# A nanobody at the helical surface of a CdiI immunity protein

The site on this bacterial CdiI immunity protein domain-containing protein posed a problem of mixed chemistry. Its helices and loops set isoleucines and a phenylalanine among histidine, arginine and amide side chains, so a binder had to cover hydrocarbon while leaving polar groups with partners or water.

Target sequence: MQENFKIHFPLTYQLLGAWFSDADYEDLSDQEIINEYKKVSKSERLASLIREMNIILQIKNIDKDYISKLSNVYFEGRNDLFQWLNELYTYLTED

Starting nanobody: EVQLVESGGRLVRTGGSLRLSCAASGFIFGIDAMGWFRQAPGKEREVVAAIIMEPDSAWHADSVKGRFTISRDNAKNTVYLQMNSLKPEDTAVYYCAAFVFSESTLKLSTYWGQGTQVTVSS

In silico complex, binder last:
Amino acid sequence: MQENFKIHFPLTYQLLGAWFSDADYEDLSDQEIINEYKKVSKSERLASLIREMNIILQIKNIDKDYISKLSNVYFEGRNDLFQWLNELYTYLTED
Amino acid sequence: EVQLVESGGRLVRTGGSLRLSCAASGFIFGIDAMGWFRQAPGKEREVVAAIIMEPDSAWHADSVKGRFTISRDNAKNTVYLQMNSLKPEDTAVYYCAAFVFSESTLKLSTYWGQGTQVTVSS
Repeated sequence: MQENFKIHFPLTYQLLGAWFSDADYEDLSDQEIINEYKKVSKSERLASLIREMNIILQIKNIDKDYISKLSNVYFEGRNDLFQWLNELYTYLTED
Repeated sequence: EVQLVESGGRLVRTGGSLRLSCAASGFIFGIDAMGWFRQAPGKEREVVAAIIMEPDSAWHADSVKGRFTISRDNAKNTVYLQMNSLKPEDTAVYYCAAFVFSESTLKLSTYWGQGTQVTVSS
């Protein structure tokens, strides 16, 4: 699944790898990073990201260590990973 | 709008093999993923394997890796679960699921089959 993550979840890959791992955003909270992403993203792109996140959160077919390396975020276990992804999803779907 | 019918569940001995089928009908255009879930008595339903569409990418839970293989018919309306080296702990009702994302509502709809019983005896 890791080699196929970028193929199936390209916008999630970009969000985690480019936005959450970016040193320019290291002083921002997760919610602030998502808010900046939403400001610069077209509605079509945001809908596509929401689709990816829905699939990920339903199937939970991703590797914790892969996501940790991609996002530069530490997770104690898989429960922590999916709790974090749920929080990001909540911020993405807020008004 | 999507109907799923599982078949193939039965009683088998430990070490045996079994193949489950899930036929999708109705509005099958736009299915984003299909998967197999299972629920043993007193336990929560858990994902066993899934295929994410376009291109097809198969995934298997760690508890079944090397023993179970999910696959899809090239006609894209039937998924299978090949179950080898069966153990008593694989005993469960197995459910097929299909996931459809609506761009208009931004919500994922999940469609379930009726379930098929797999029982593995010692």

Each mutant was made from, and compared with, the best design so far, called the incumbent. All structures and changes in binding were predicted by computation, and none was confirmed by measurement. Mutations were always in the binder, and numbering is sequential along each chain, following no antibody scheme.

## 1. Position 52

Once isoleucine 52 was changed to phenylalanine, the nanobody was predicted to become a weaker binder. The CDR2 ring kept isoleucine's packing against target His8 and Phe9 and also reached Ile55. However, binder Pro55 lost its backbone hydrogen bond to His8, and binder Ser57 its bond to target Asn4, suggesting that the added bulk displaced the loop. The starting design remained the incumbent.

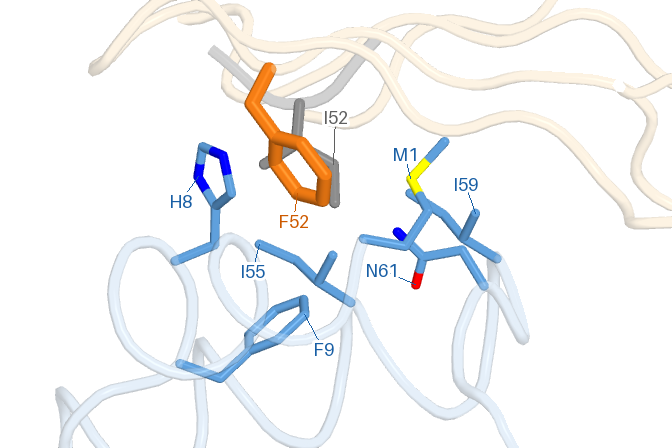
Isoleucine 52 (gray) to phenylalanine (orange), with target residues including His8, Phe9 and Ile55 in blue. Here and below, any dashes link polar atoms that lie close in one sampled model; the text follows the consensus of the predictions, so the two can differ.

## 2. Positions 33 and 52

Introducing alanine 33 to valine together with isoleucine 52 to phenylalanine raised predicted binding, and both were carried forward. In CDR1, Ala33 had only grazed target Ile59, whereas valine packed against both Ile55 and Ile59. Phe52 again reached Ile55, and the same hydrogen bonds were lost. Only valine distinguished this mutant from the first, so its fuller nonpolar contact probably supplied the gain, at least alongside Phe52.

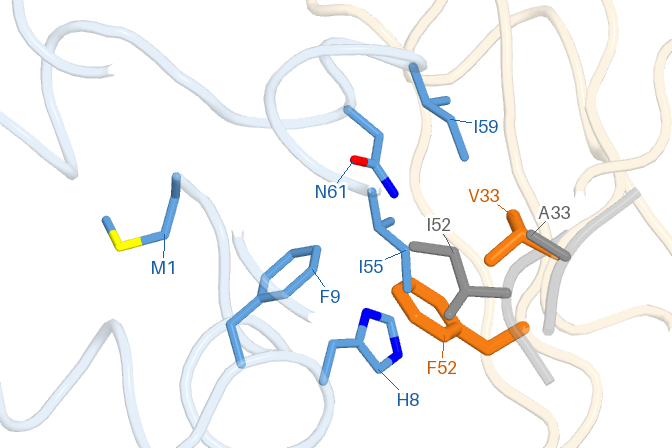
Isoleucine 52 to phenylalanine and alanine 33 to valine, with target His8, Phe9, Ile55 and Ile59.

## 3. Position 58

The alanine 58 to threonine mutant seemed, in the prediction, to bind about as strongly as the incumbent, and was not kept. Both residues hydrogen-bonded to target Asn4 through the CDR2 backbone, which may explain why the side chain mattered little.

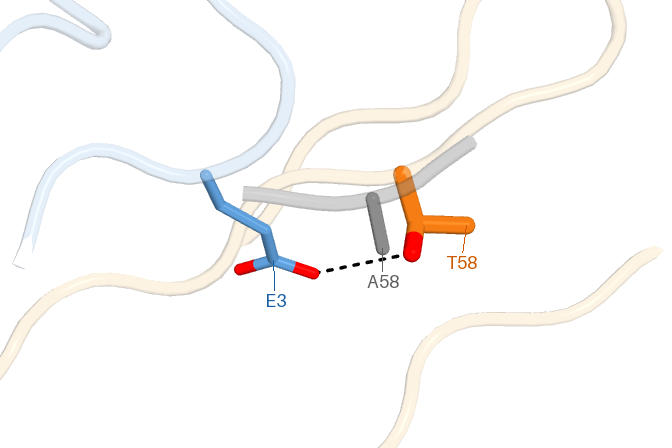
Alanine 58 to threonine, with target Glu3.

## 4. Position 99

The change was phenylalanine 99 to tryptophan, and the computed hold on the target was far looser. Phenylalanine in CDR3 had rested on target Ile59, but tryptophan merely brushed Gln58, and binder Trp59 lost its hydrogen bond to the backbone of target Asn61. The indole was probably too large to settle here, and the incumbent stood.

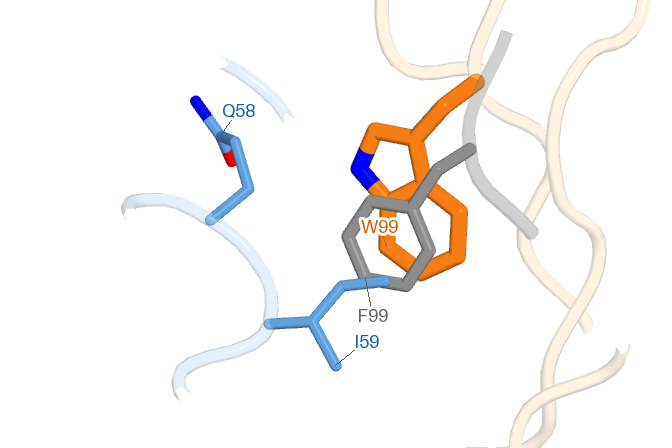
Phenylalanine 99 to tryptophan, with target Gln58 and Ile59.

## 5. Position 52

With phenylalanine 52 changed to tyrosine, predicted engagement was reduced, and phenylalanine stayed. Tyrosine retained target His8 and Phe9 and hydrogen-bonded to Asn61, but both it and binder Val33 lost contact with target Ile55. The new bond apparently did not repay the lost packing and the cost of stripping water from a hydroxyl.

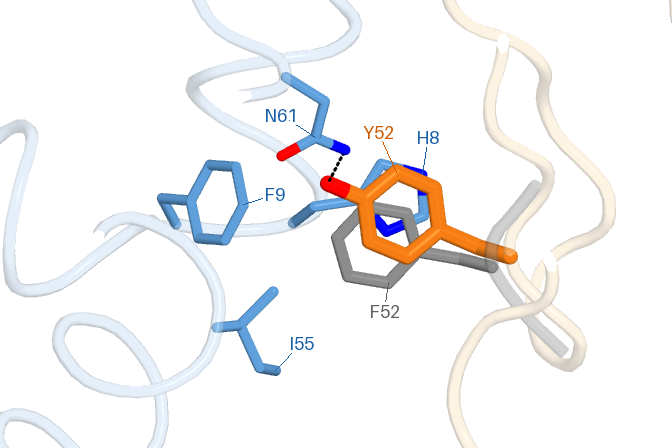
Phenylalanine 52 to tyrosine, with target His8, Phe9, Ile55 and Asn61.

## 6. Positions 99 and 101

Once phenylalanine 99 to serine and phenylalanine 101 to aspartate were introduced, predicted binding became far weaker, and the pair was discarded. Phe99 had covered target Ile59, and Phe101 had lain against target Arg51 and Asn54. The mutant could not be placed reliably on the target. Small polar groups plausibly left CDR3 too little packing surface, although neither mutation was isolated.

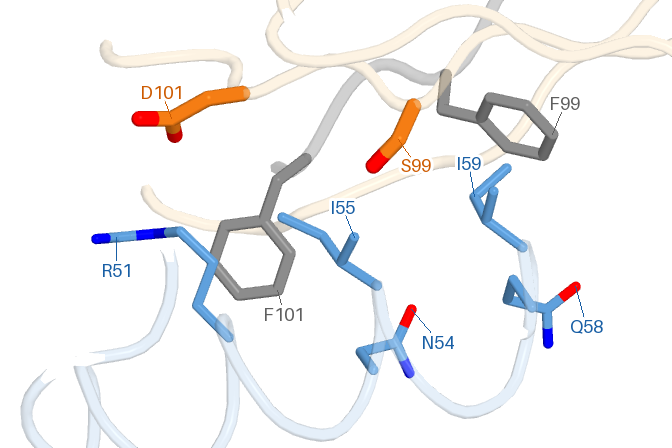
Phenylalanine 99 to serine and phenylalanine 101 to aspartate, with target Arg51, Asn54 and Ile59.

## 7. Position 57

Introducing serine 57 to valine lowered predicted binding, so serine was retained. Its hydroxyl had hydrogen-bonded from CDR2 to target His8. Valine packed against target Asn4 and His8 but could not replace that bond, and binder Val33 slipped off target Ile55. A small polar partner appeared to suit the histidine better.

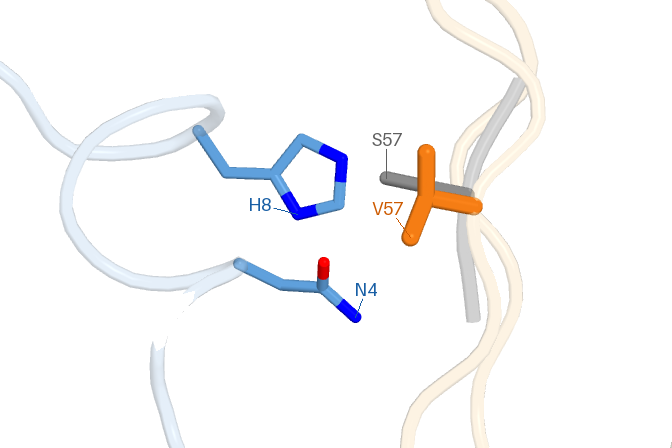
Serine 57 to valine, with target Asn4 and His8.

## 8. Position 99

The phenylalanine 99 to leucine mutant was modelled as binding more strongly than the incumbent, and replaced it. Where the ring had packed only against target Ile59, leucine met Ile55, Gln58 and Ile59. Binder Thr110 gained packing against Gln58, although binder Val33 lost Ile59 and Phe52 lost Ile55. Considered with the tryptophan result, this suggested that a compact, branched side chain fitted the helix better than a broad ring.

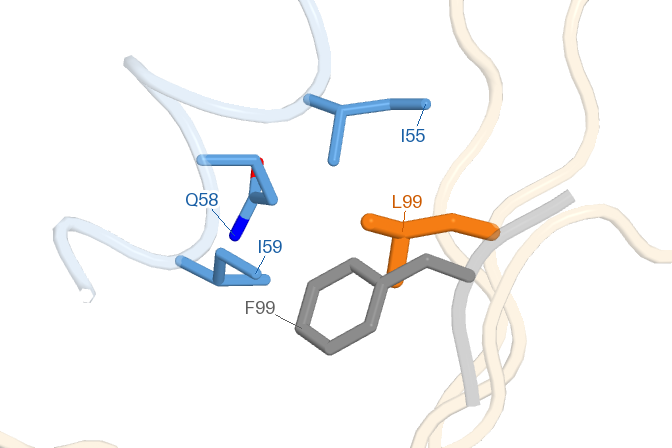
Phenylalanine 99 to leucine, with target Ile55, Gln58 and Ile59.

## 9. Position 101

Changing phenylalanine 101 to proline made the predicted hold far looser, and the mutation was dropped. The ring had covered target Ile50 and Arg51, while proline found no lasting contact. Binder Leu108 and Thr110 also lost their packing against target Gln58, so proline's constrained backbone may have distorted CDR3 more widely.

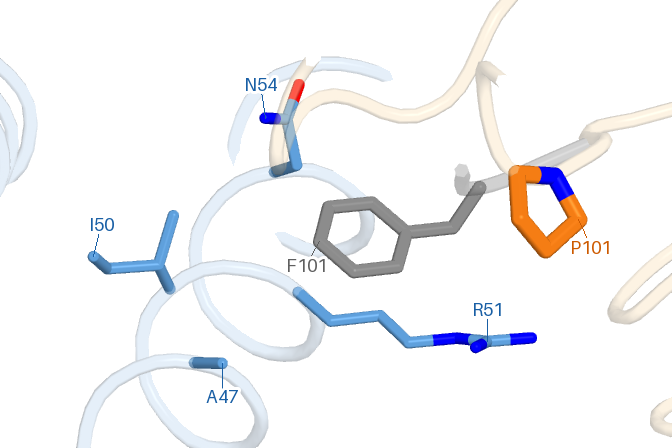
Phenylalanine 101 to proline, with target Ala47, Ile50, Arg51 and Asn54.

## 10. Positions 33 and 59

The effect of valine 33 to serine with tryptophan 59 to alanine was greatly reduced predicted engagement, and neither was kept. Val33 had touched target Ile55, and Trp59 in CDR2 had lain against target Met1 and Asn61. No dependable arrangement of the complex emerged. Both mutations removed nonpolar surface, and either or both could have been responsible.

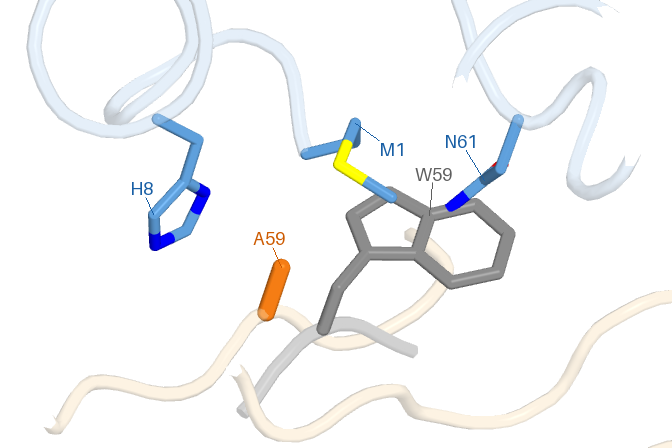
Tryptophan 59 to alanine, with target Met1, His8 and Asn61.

## 11. Positions 57, 99, 106 and 108

Once serine 57 to arginine, leucine 99 to isoleucine, leucine 106 to phenylalanine and leucine 108 to lysine were introduced, the nanobody was predicted to bind far more weakly, and the incumbent stood. In CDR3, Leu106 had covered target Ala47 and Ile50, and Leu108 target Asn54, Ile55 and Gln58. Bringing a charge to Ile55 or crowding target His8 with arginine could have been costly, but the mutant's placement was too uncertain to tell.

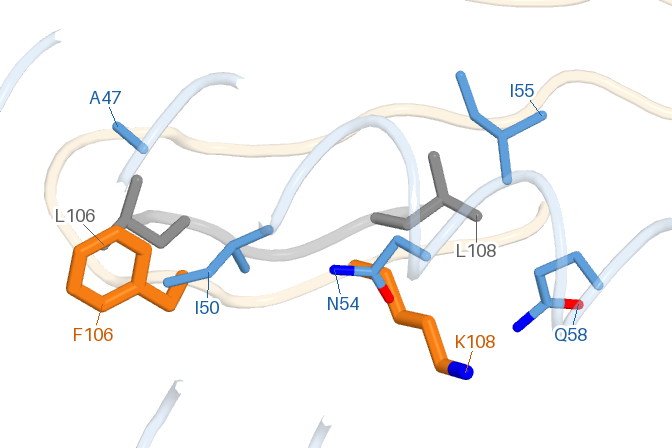
Leucine 106 to phenylalanine and leucine 108 to lysine, with target Ala47, Ile50, Asn54, Ile55 and Gln58.

## 12. Positions 52, 59, 101 and 108

Introducing phenylalanine 52 to methionine, tryptophan 59 to valine, phenylalanine 101 to leucine and leucine 108 to isoleucine sharply lowered predicted binding, and all were rejected. The rings that had met target His8, Phe9, Asn61 and Arg51 were gone, and no trustworthy binding geometry was found. Every replacement was nonpolar, which suggested that size and shape mattered as well as hydrophobicity.

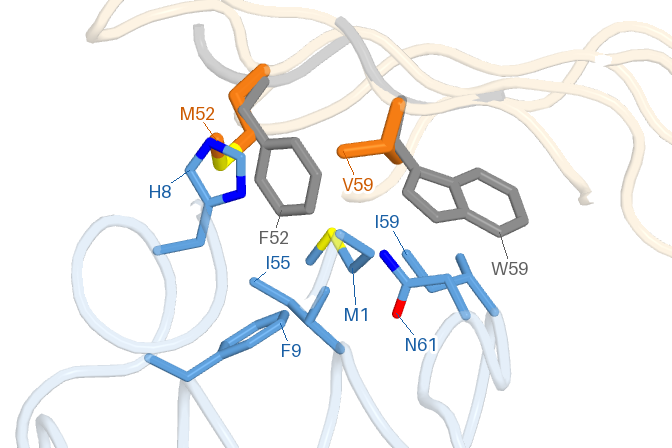
Phenylalanine 52 to methionine and tryptophan 59 to valine, laid onto the earlier design's pose, with target Met1, His8, Phe9 and Asn61.

## 13. Positions 32, 52, 55 and 101

The mutant combining aspartate 32 to tyrosine, phenylalanine 52 to alanine, proline 55 to tryptophan and phenylalanine 101 to glutamine was computed to bind far less strongly, and was set aside. Tyr32 in CDR1 still touched target Arg51 but forfeited aspartate's salt bridge, while Ala52 and Gln101 made no stable contact. Trp55 packed against target His8 and Phe9, and binder Glu54 paired with Arg51, but these gains evidently fell short of the combined losses.

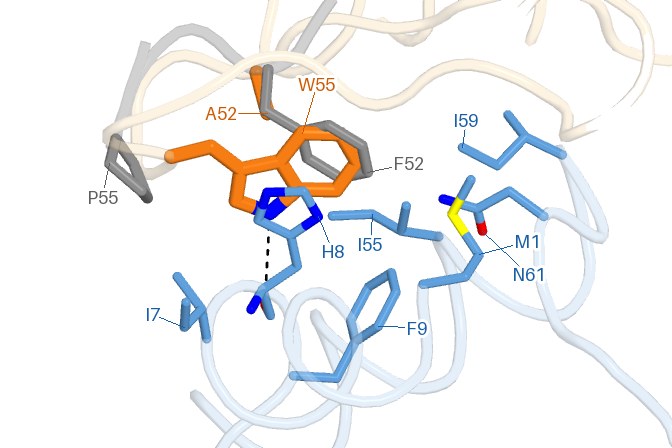
Proline 55 to tryptophan and phenylalanine 52 to alanine, with target Ile7, His8 and Phe9.

## 14. Position 110

The change was threonine 110 to histidine, and the predicted hold was far looser, so threonine stayed. Both CDR3 residues packed against and hydrogen-bonded to target Gln58. The binder's framework Phe37 lost contact with target Ile59, but the contacts did not readily explain so large a decline.

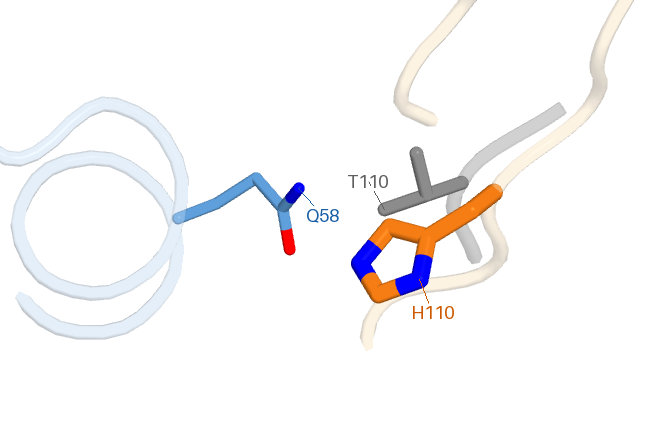
Threonine 110 to histidine, with target Gln58.

## 15. Position 103

With glutamate 103 changed to tyrosine, predicted engagement improved, and the mutant became the incumbent. Glutamate had made no persistent contact, despite its charge being opposite to that of target Arg51. Tyrosine packed against target Ala47 and Arg51. Aromatic rings can lie favorably along arginine, and this extension of the CDR3 contact surface probably accounted for the gain.

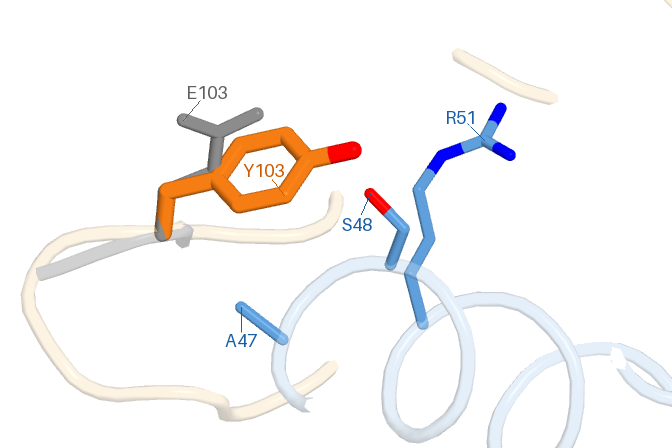
Glutamate 103 to tyrosine, with target Ala47, Ser48 and Arg51.

## 16. Position 104

Once serine 104 was changed to arginine, predicted binding became neither tighter nor weaker, and serine was kept. Neither side chain engaged the target consistently, so this CDR3 position presumably faced solvent.

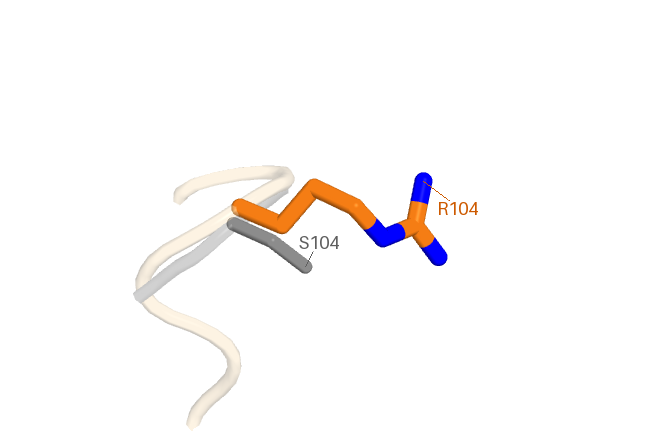
Serine 104 to arginine, with no target residue close enough to be drawn.

## 17. Positions 28, 30, 34 and 109

Introducing isoleucine 28 to threonine, glycine 30 to serine, methionine 34 to valine and serine 109 to threonine raised predicted binding, and all were carried forward. None of these positions, three in CDR1 and one in CDR3, held steady contact with the target before or after. Binder Phe52 regained target Ile55, and binder Ser57 packed against target His8 as Pro55 withdrew from it. The loops may have settled differently, but no single mutation could be credited.

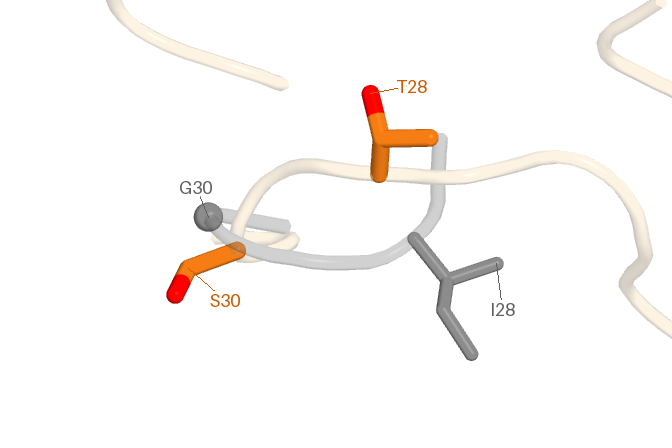
Isoleucine 28 to threonine and glycine 30 to serine, with the old binder laid onto the new pose and no target residue close enough to be drawn.

## What the target asked of a binder

Mutant 17 was the best design overall, with a confidently modelled interface and far better predicted binding than the start. It carried Thr28, Ser30, Val33, Val34, Phe52, Leu99, Tyr103 and Thr109.

Final sequence: EVQLVESGGRLVRTGGSLRLSCAASGFTFSIDVVGWFRQAPGKEREVVAAIFMEPDSAWHADSVKGRFTISRDNAKNTVYLQMNSLKPEDTAVYYCAALVFSYSTLKLTTYWGQGTQVTVSS

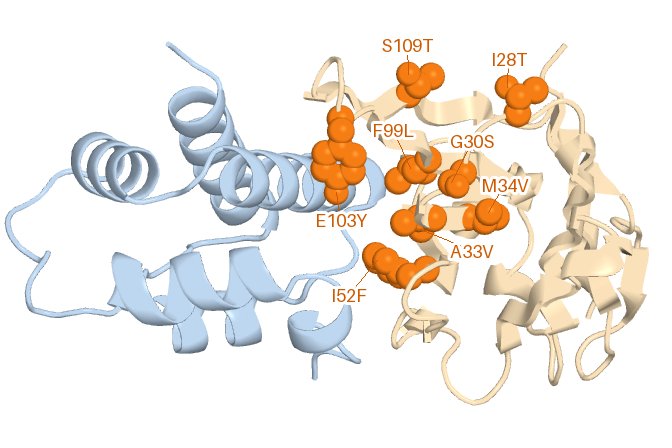
The final complex, with the target pale blue, the binder pale orange and side chains that differ from the start as orange spheres.

The predictions favored closely fitted hydrocarbon around target Ile55 and Ile59, supplied by binder Val33, Phe37, Leu99 and Leu108. Along target Ala47, Ile50 and Arg51, they favored rings at binder positions 101 and 103, accompanied by Leu106 and the salt bridge from Asp32. At target His8 and Phe9, they favored binder Phe52, provided Val33 was present, with the small hydroxyl side chain of Ser57 bonding to the histidine. Binder Trp59 against target Asn61, binder Thr110 against target Gln58 and a salt bridge from binder Lys65 to target Glu3 added to the interface.

The predictions argued against extra bulk as tryptophan at binder position 99 or histidine at 110, and against tyrosine at 52, valine at 57 and proline at 101. Every mutant that removed several interface rings at once fared far worse. Positions outside the contact surface remained worth varying, but within it the modelled preference was for side chains matched to the site in shape as well as polarity.